Mutating a minibinder against cytochrome c552

The target is cytochrome c552 from Aquificota: MKKLLLAGLAVAGLTFAADGKAIFQQKGCGSCHQANVDTVGPSLKKIAQAYAGKEDQLIKFLKGEAPAIVDPAKEAIMKPQLTMLKGLSDAELKALADFILSHK

The starting design is an 88-residue minibinder: QVYIFRVKGETYIRAKPIKRIIDGETVYFSGFGEYDKKTRTLIVRIAQNYPDPEYPKAIREQERYARRIAEELKKYGIVNLRFIFQHQ

Modelled complex:
């Protein structure tokens, strides 16, 4: 009995996959970033096109460690919003970046 | 809760995102506002992400969220508001 219970619990409890769409929505990014239309911030499509092949640079931007390459004039508005991302793990930041980059 | 901040002399607000379960779907609501000096109006974009962008219950909850933001902004003397409802 003991071996069967341990095997079941171990499988159920090991990992949570990072969900970039859920992170995007939980952090309220959609109020500034629409999929295909520039509003307060650039569209996700524009960001994805600009950061194609540059996921590491996008992740550094999300950490506040690199300047924006899309719409630098609005960086001053966006940069304070990045503080809400400081608690995210590297896996969560990658999931968020992957979600953004999927909007090509 | 709303957070009011200024960047280069321009005024913005950010509303704390909320989560609701609507007919089995997890839906997030969020808001961001820019003050337009020319019209003296705070223009606030409210987003929600129910799968059907025209789902009546999600739209009603979006309106309720906007009203809560408006009530909080009144406490700061901000009464000239325009909401733009979005889906994302």
């Amino acid at each position: 009995m003991k071996k069967l219970l341990l095997a079941g619990l171990a499988v159920a409890g090991l990992t949570f996959a990072a969900d970039g769409k859920a992170i995007f929505q939980q952090k309220g990014c959609g109020s500034c970033h629409q999929a295909n239309v520039d509003t307060v911030g650039p569209s996700l499509k524009k960001i994805a096109q600009a950061y194609a092949g540059k996921e590491d640079q996008l992740i550094k931007f999300l950490k506040g460690e690199a300047p924006a390459i899309v719409d630098p004039a609005k960086e001053a508005i966006m940069k304070p919003q990045l503080t809400m991302l400081k608690g995210l793990s590297d896996a969560e930041l990658k999931a968020l970046a992957d979600f953004i980059l999927s909007h090509k | 809760q709303v957070y009011i901040f200024r960047v280069k002399g321009e005024t913005y607000i950010r509303a704390k995102p909320i989560k609701r379960i609507i007919d089995g779907e997890t839906v997030y609501f969020s808001g961001f506002g820019e003050y337009d000096k020319k019209t003296r109006t705070l223009i606030v974009r409210i987003a929600q992400n129910y799968p059907d962008p025209e789902y009546p219950k999600a739209i009603r909850e979006q309106e309720r969220y906007a009203r809560r933001i408006a009530e909080e902004l009144k406490k700061y003397g901000i009464v000239n508001l325009r909401f733009i409802f979005q889906h994302q």

The site on the target includes a largely helical stretch from Phe24 to Cys32, loop residues from His33 to Val40, a helical patch from Lys74 to Met84, and Phe99 and His103 near the C-terminus. The binder faces it with beta strands and loops. All structures and binding outcomes here are computed from models, not measured. Each candidate is made from, and compared with, the best design so far, and mutations always refer to the binder.

Q: What does Y12F/R14K, on strand 2, do to the starting design?

A: It is predicted to bind more weakly. Originally, binder Tyr12 rests on target Ile77, while binder Arg14 hydrogen-bonds to target Gln81 and lies against Met84. The mutations remove a hydroxyl and a guanidinium group, but no reliable binding arrangement emerges to show which matters.

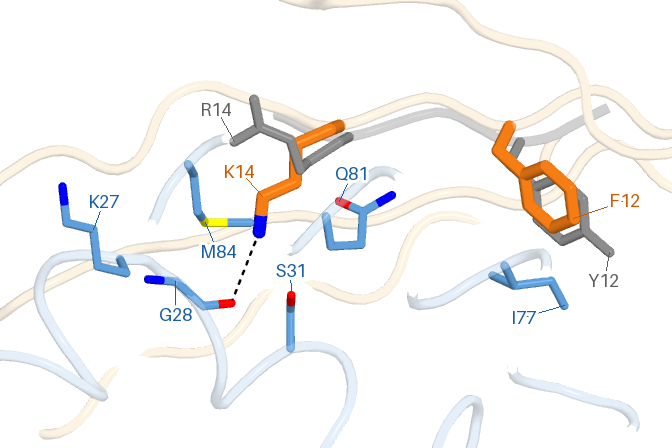
Y12F/R14K near target Ile77, Gln81 and Met84, with old side chains in gray, new ones in orange and target residues in blue. The close-ups each come from a single predicted structure, whose polar contacts are dashed; some don't hold up in repeat predictions, and the text doesn't count them.

Q: How does N49H/Q88M, at two loop positions, fare?

A: The candidate is predicted to bind more tightly, and both mutations are carried forward. Binder His49 keeps asparagine's hydrogen bond to target Gln25. Binder Met88 still touches target Phe24 and Gly30 but trades Gln34 for Phe99, and binder Gln86 gains a hydrogen bond to the target's Gly30 backbone. Methionine plausibly suits the two aromatic rings better than glutamine, though neither mutation is tested alone.

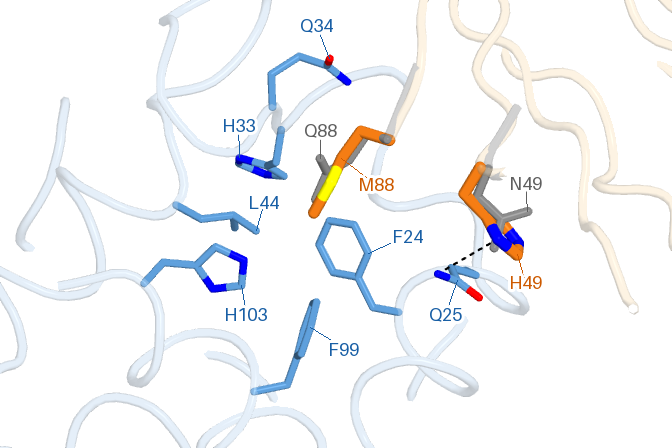
N49H/Q88M with target Phe24, Gln25, Gln34 and Phe99.

Q: What is the effect of R14Q?

A: It is predicted to be deleterious. In the best design so far, binder Arg14 hydrogen-bonds to the target's Lys27 backbone and Gln81, and contacts Met84. Glutamine only grazes target Gln81, probably because it lacks arginine's reach and its several hydrogen-bond donors.

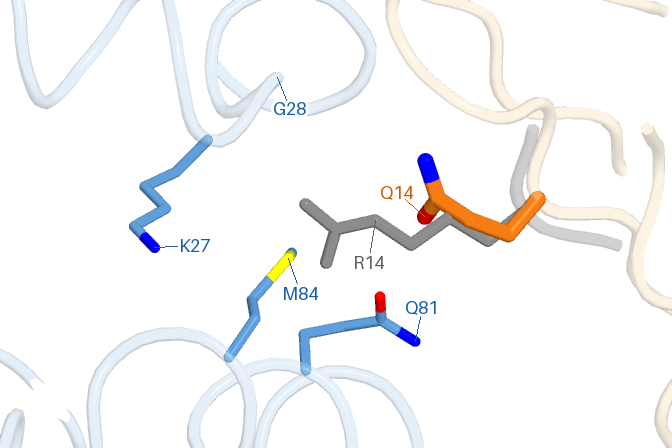
R14Q with target Lys27, Gln81 and Met84.

Q: What happens with E34I/H49T, on strand 4 and in a loop?

A: Weaker binding is predicted. Binder Ile34 sits against target Val40 more fully than glutamate does, but binder Thr49 touches target Gln25 without histidine's hydrogen bond. Binder Ala47 also loses target Ser31, and binder Gln86 loses its packing on target Gln34. These losses seem to outweigh the added nonpolar contact.

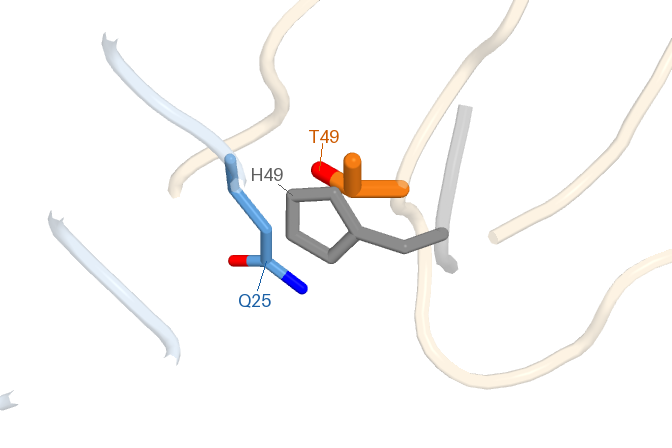
H49T beside target Gln25.

Q: How does Q86E, on strand 6, compare?

A: This candidate is predicted to bind more weakly. Binder Glu86 stays against target Gln34 and now hydrogen-bonds to it, but the bond to the target's Gly30 backbone disappears. Glutamine's amide can donate to a backbone carbonyl and a charged carboxylate cannot, which may explain the result.

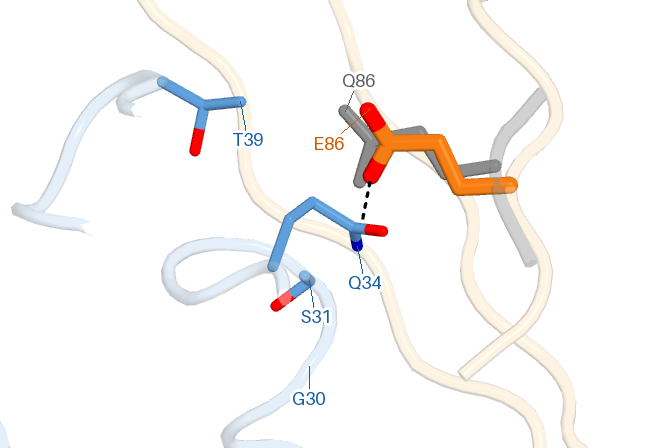
Q86E with target Gly30 and Gln34.

Q: What follows from F5N/G31T, on strands 1 and 4?

A: The pair is predicted to be strongly deleterious, and the model cannot place the binder with confidence. Beforehand, binder Phe5 only brushes target Gln81, and binder Gly31 only brushes target Ser31. Such slight contacts do not explain the outcome. Threonine might crowd the interface, or losing phenylalanine might unsettle the fold.

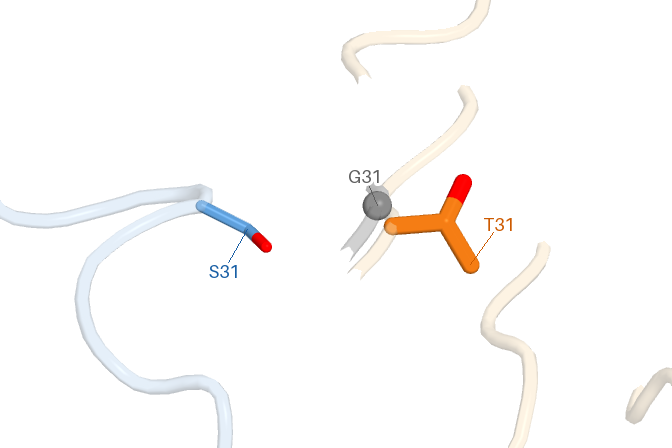
G31T next to target Ser31.

Q: What does Q86K do?

A: The prediction is weaker binding. Binder Lys86 loses the hydrogen bond to the target's Gly30 backbone and hardly reaches Gln34. Lysine can donate hydrogen bonds, so that ability alone seems insufficient. With both charges faring worse, the position appears to suit glutamine's shape and neutral amide.

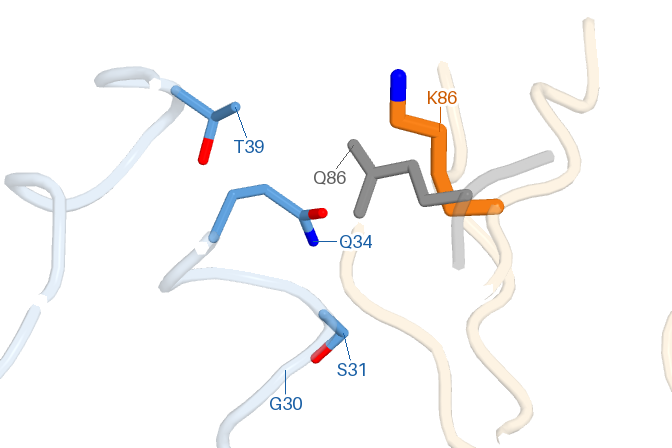
Q86K with target Gly30 and Gln34.

Q: How does R14K/R45K, on strands 2 and 5, turn out?

A: It is predicted to bind much more weakly, with no dependable model of the complex. Binder Arg14 normally engages target Lys27, Gln81 and Met84, and binder Arg45 lies on target Thr39. Both mutations preserve charge, suggesting that arginine's length or flat guanidinium matters at one or both positions.

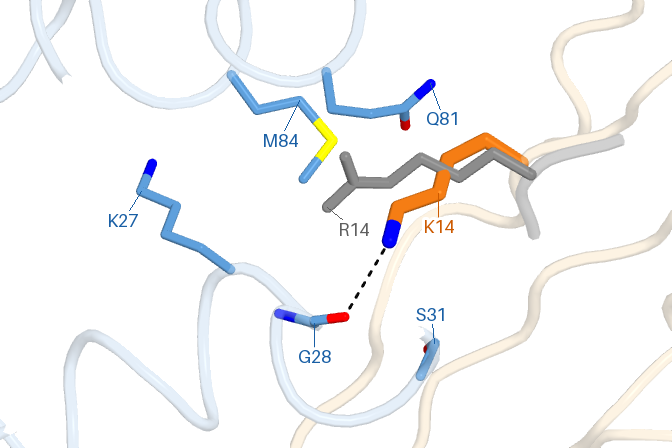
R14K with target Lys27, Gln81 and Met84.

Q: What about Y28L/H49Q, on strand 4 and in a loop?

A: A large loss of binding is predicted, and the binder's placement becomes uncertain. The mutations remove two rings that meet target Gln25: binder Tyr28, which also covers target Gln26, and binder His49, which supplies a hydrogen bond. Flat rings may fit these glutamines well, but this candidate cannot separate their contributions.

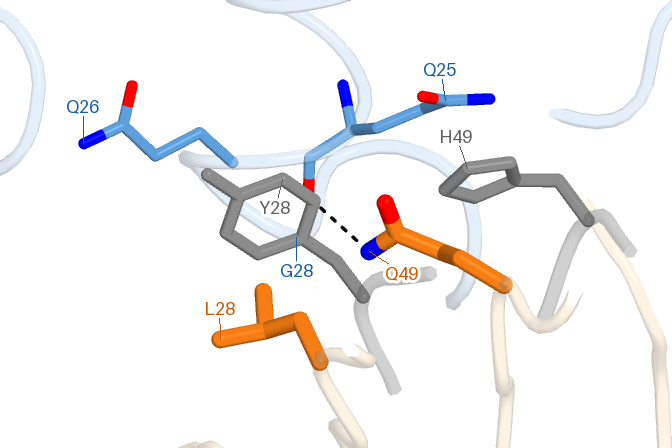
Y28L/H49Q with target Gln25 and Gln26.

Q: What is the outcome of R14S/S30H, on strands 2 and 4?

A: Binding is predicted to be far weaker, and no trustworthy complex is obtained. Serine is probably too short to replace binder Arg14's hydrogen bonds. Binder Ser30 sits against target Gly28, where a bulky histidine may not fit. Either change could be responsible.

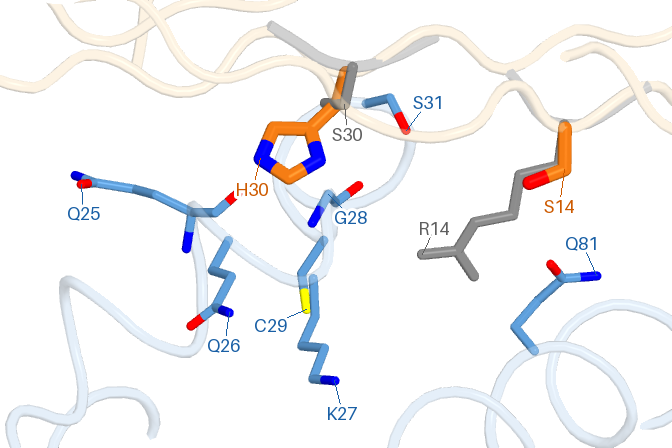
R14S/S30H, overlaid on the earlier design's pose, with target Lys27, Gly28 and Gln81.

Q: How does R14E fare?

A: It is predicted to be deleterious. Binder Glu14 makes neither of arginine's hydrogen bonds and only skims target Gln81 and Met84. Binder Ser30 gains a hydrogen bond to the target's Gly28 backbone, apparently too little to compensate. Since neutral glutamine also fares worse, lost reach and hydrogen bonding are a likelier common cause than negative charge.

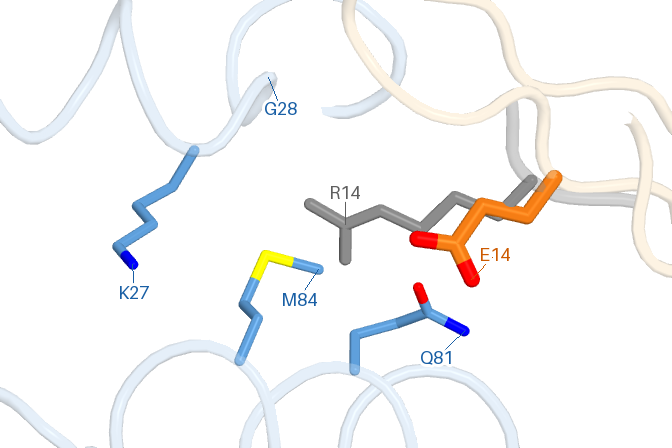
R14E with target Lys27, Gln81 and Met84.

Q: What does V7D/F32D, on strands 1 and 4, do?

A: The candidate is predicted to bind far more weakly and finds no convincing position on the target. Binder Val7 had rested on target Ala76 and Ile77, and binder Phe32 on target Ser31, Cys32, Val40 and Ile77. Burying carboxylates against this mostly nonpolar surface would be costly, a likely reason for the pair's result.

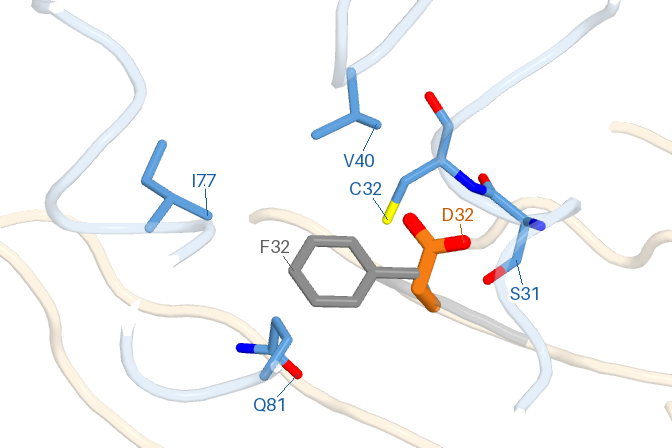
F32D, overlaid on the earlier design's pose, with target Ser31, Cys32, Val40 and Ile77.

Q: What happens with I21E/A47N, on strands 3 and 5?

A: Much tighter binding is predicted, and both mutations are kept. Binder Asn47 retains alanine's contacts with target Gly30 and Ser31 and adds a hydrogen bond to target Gln34. Binder position 21 makes no consistent target contact before or after. Elsewhere, binder Ser30 hydrogen-bonds to the target's Gly28 backbone, binder Glu34 settles against target Val40, and binder Met88 reaches target His103, while binder Arg14 loses its bond to target Lys27. The new amide is a plausible contributor, but an indirect effect of I21E cannot be excluded.

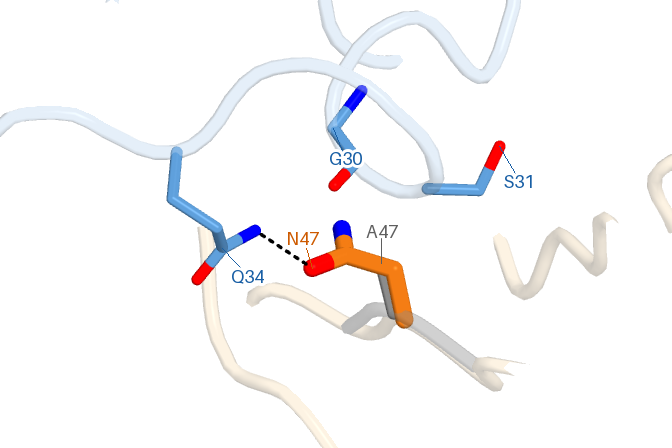
A47N with target Gly30, Ser31 and Gln34.

Q: What is the effect of G33A, on strand 4?

A: It is predicted to be neutral, and the best design so far keeps Gly33. Neither glycine nor alanine makes lasting contact with the target, so the extra methyl group appears tolerated without adding anything.

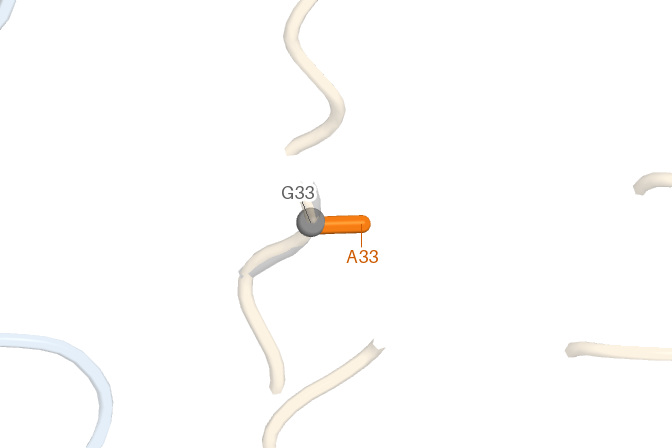
G33A, with no target residue close enough to draw.

Q: How does N47G/Q86N, on strands 5 and 6, compare?

A: It is predicted to be strongly deleterious, leaving the complex poorly defined. Binder Asn47 and Gln86 both engage target Gly30 and Gln34, each providing a hydrogen bond. Glycine removes one amide and asparagine shortens the other's reach, so both bonds may be lost. Glycine may also loosen the strand.

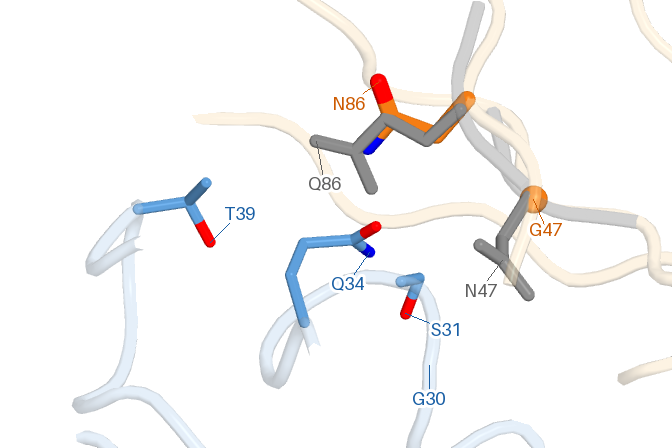
N47G/Q86N with target Gly30, Ser31 and Gln34.

Q: What does the loop mutation P17I do?

A: It is predicted to be beneficial and is carried forward. Binder Pro17 makes only glancing contact with target Gln26 and Lys27, whereas isoleucine lies against target Lys27 and Gly28. Binder Glu34 also gains a salt bridge with target Lys74, while binder Arg14 slips off target Met84. The branched nonpolar side chain probably fills this spot better, and removing proline may let the loop adjust.

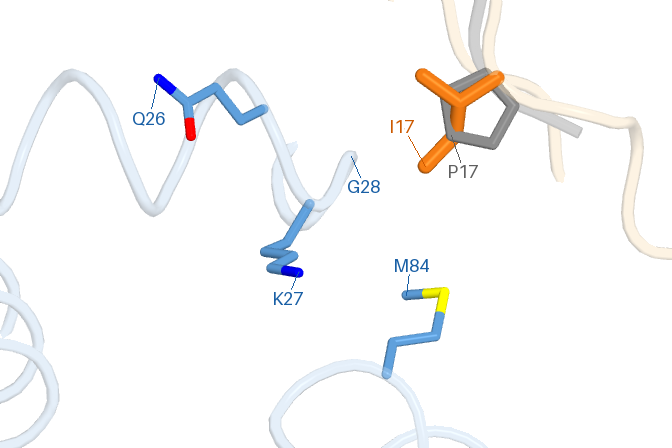
P17I with target Gln26, Lys27 and Gly28.

Q: What does Y28L do on its own?

A: The candidate is predicted to bind much more weakly. Binder Leu28 keeps tyrosine's contact with target Gln26 but loses Gln25, and binder His49 no longer hydrogen-bonds to target Gln25. The tyrosine ring therefore seems both to cover that glutamine and to support the neighboring bond. Y28L may likewise account for much of the Y28L/H49Q result.

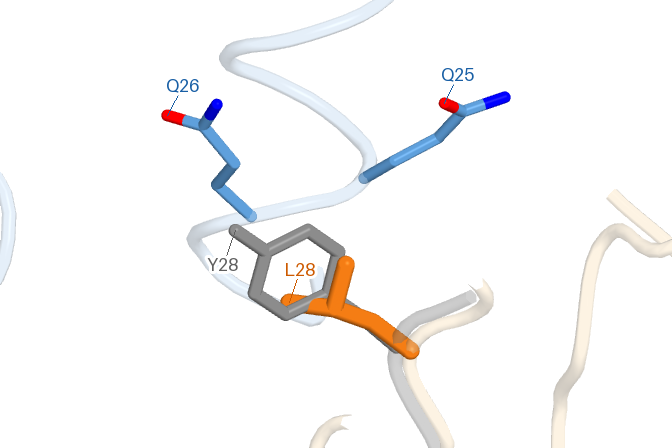
Y28L with target Gln25 and Gln26.

The best design overall carries P17I/I21E/A47N/N49H/Q88M and is predicted to bind much more tightly than the start, with a confidently modeled interface.

Its sequence is: QVYIFRVKGETYIRAKIIKREIDGETVYFSGFGEYDKKTRTLIVRINQHYPDPEYPKAIREQERYARRIAEELKKYGIVNLRFIFQHM

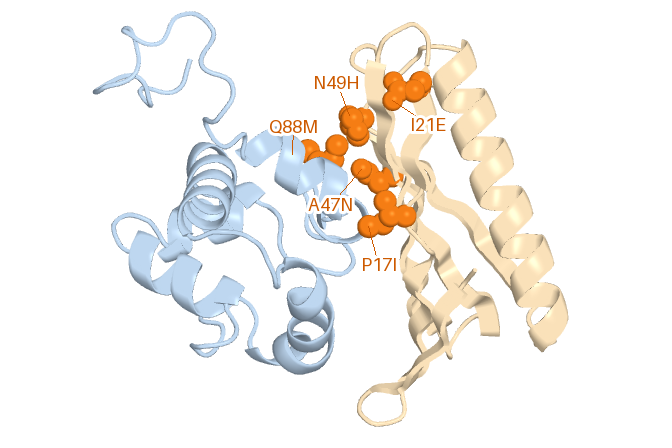
The final complex, with the target in pale blue, the binder in pale orange and side chains that differ from the start as orange spheres.

Against this target, the predictions favor well-placed polar groups alongside nonpolar packing. Single mutations give the clearest guidance on the binder: tyrosine at 28 to cover target Gln25 and Gln26, arginine at 14 to reach target Gln81, glutamine at 86 for the target's Gly30 backbone, and isoleucine at 17 against target Lys27 and Gly28.

Paired mutations, less conclusively, favor binder Asn47 bonding to target Gln34, binder His49 bonding to target Gln25, and binder Met88 against target Phe24 and Phe99. They also support keeping binder Val7, Tyr12 and Phe32 over the target's Val40, Ala76 and Ile77 patch, small residues at binder positions 30 and 31, binder Arg45 on target Thr39, and binder Glu34, which ends up paired with target Lys74.

The predictions disfavor shortening binder Arg14, putting a charge at position 86, replacing Tyr28 with leucine, and placing carboxylates on the target's nonpolar patch.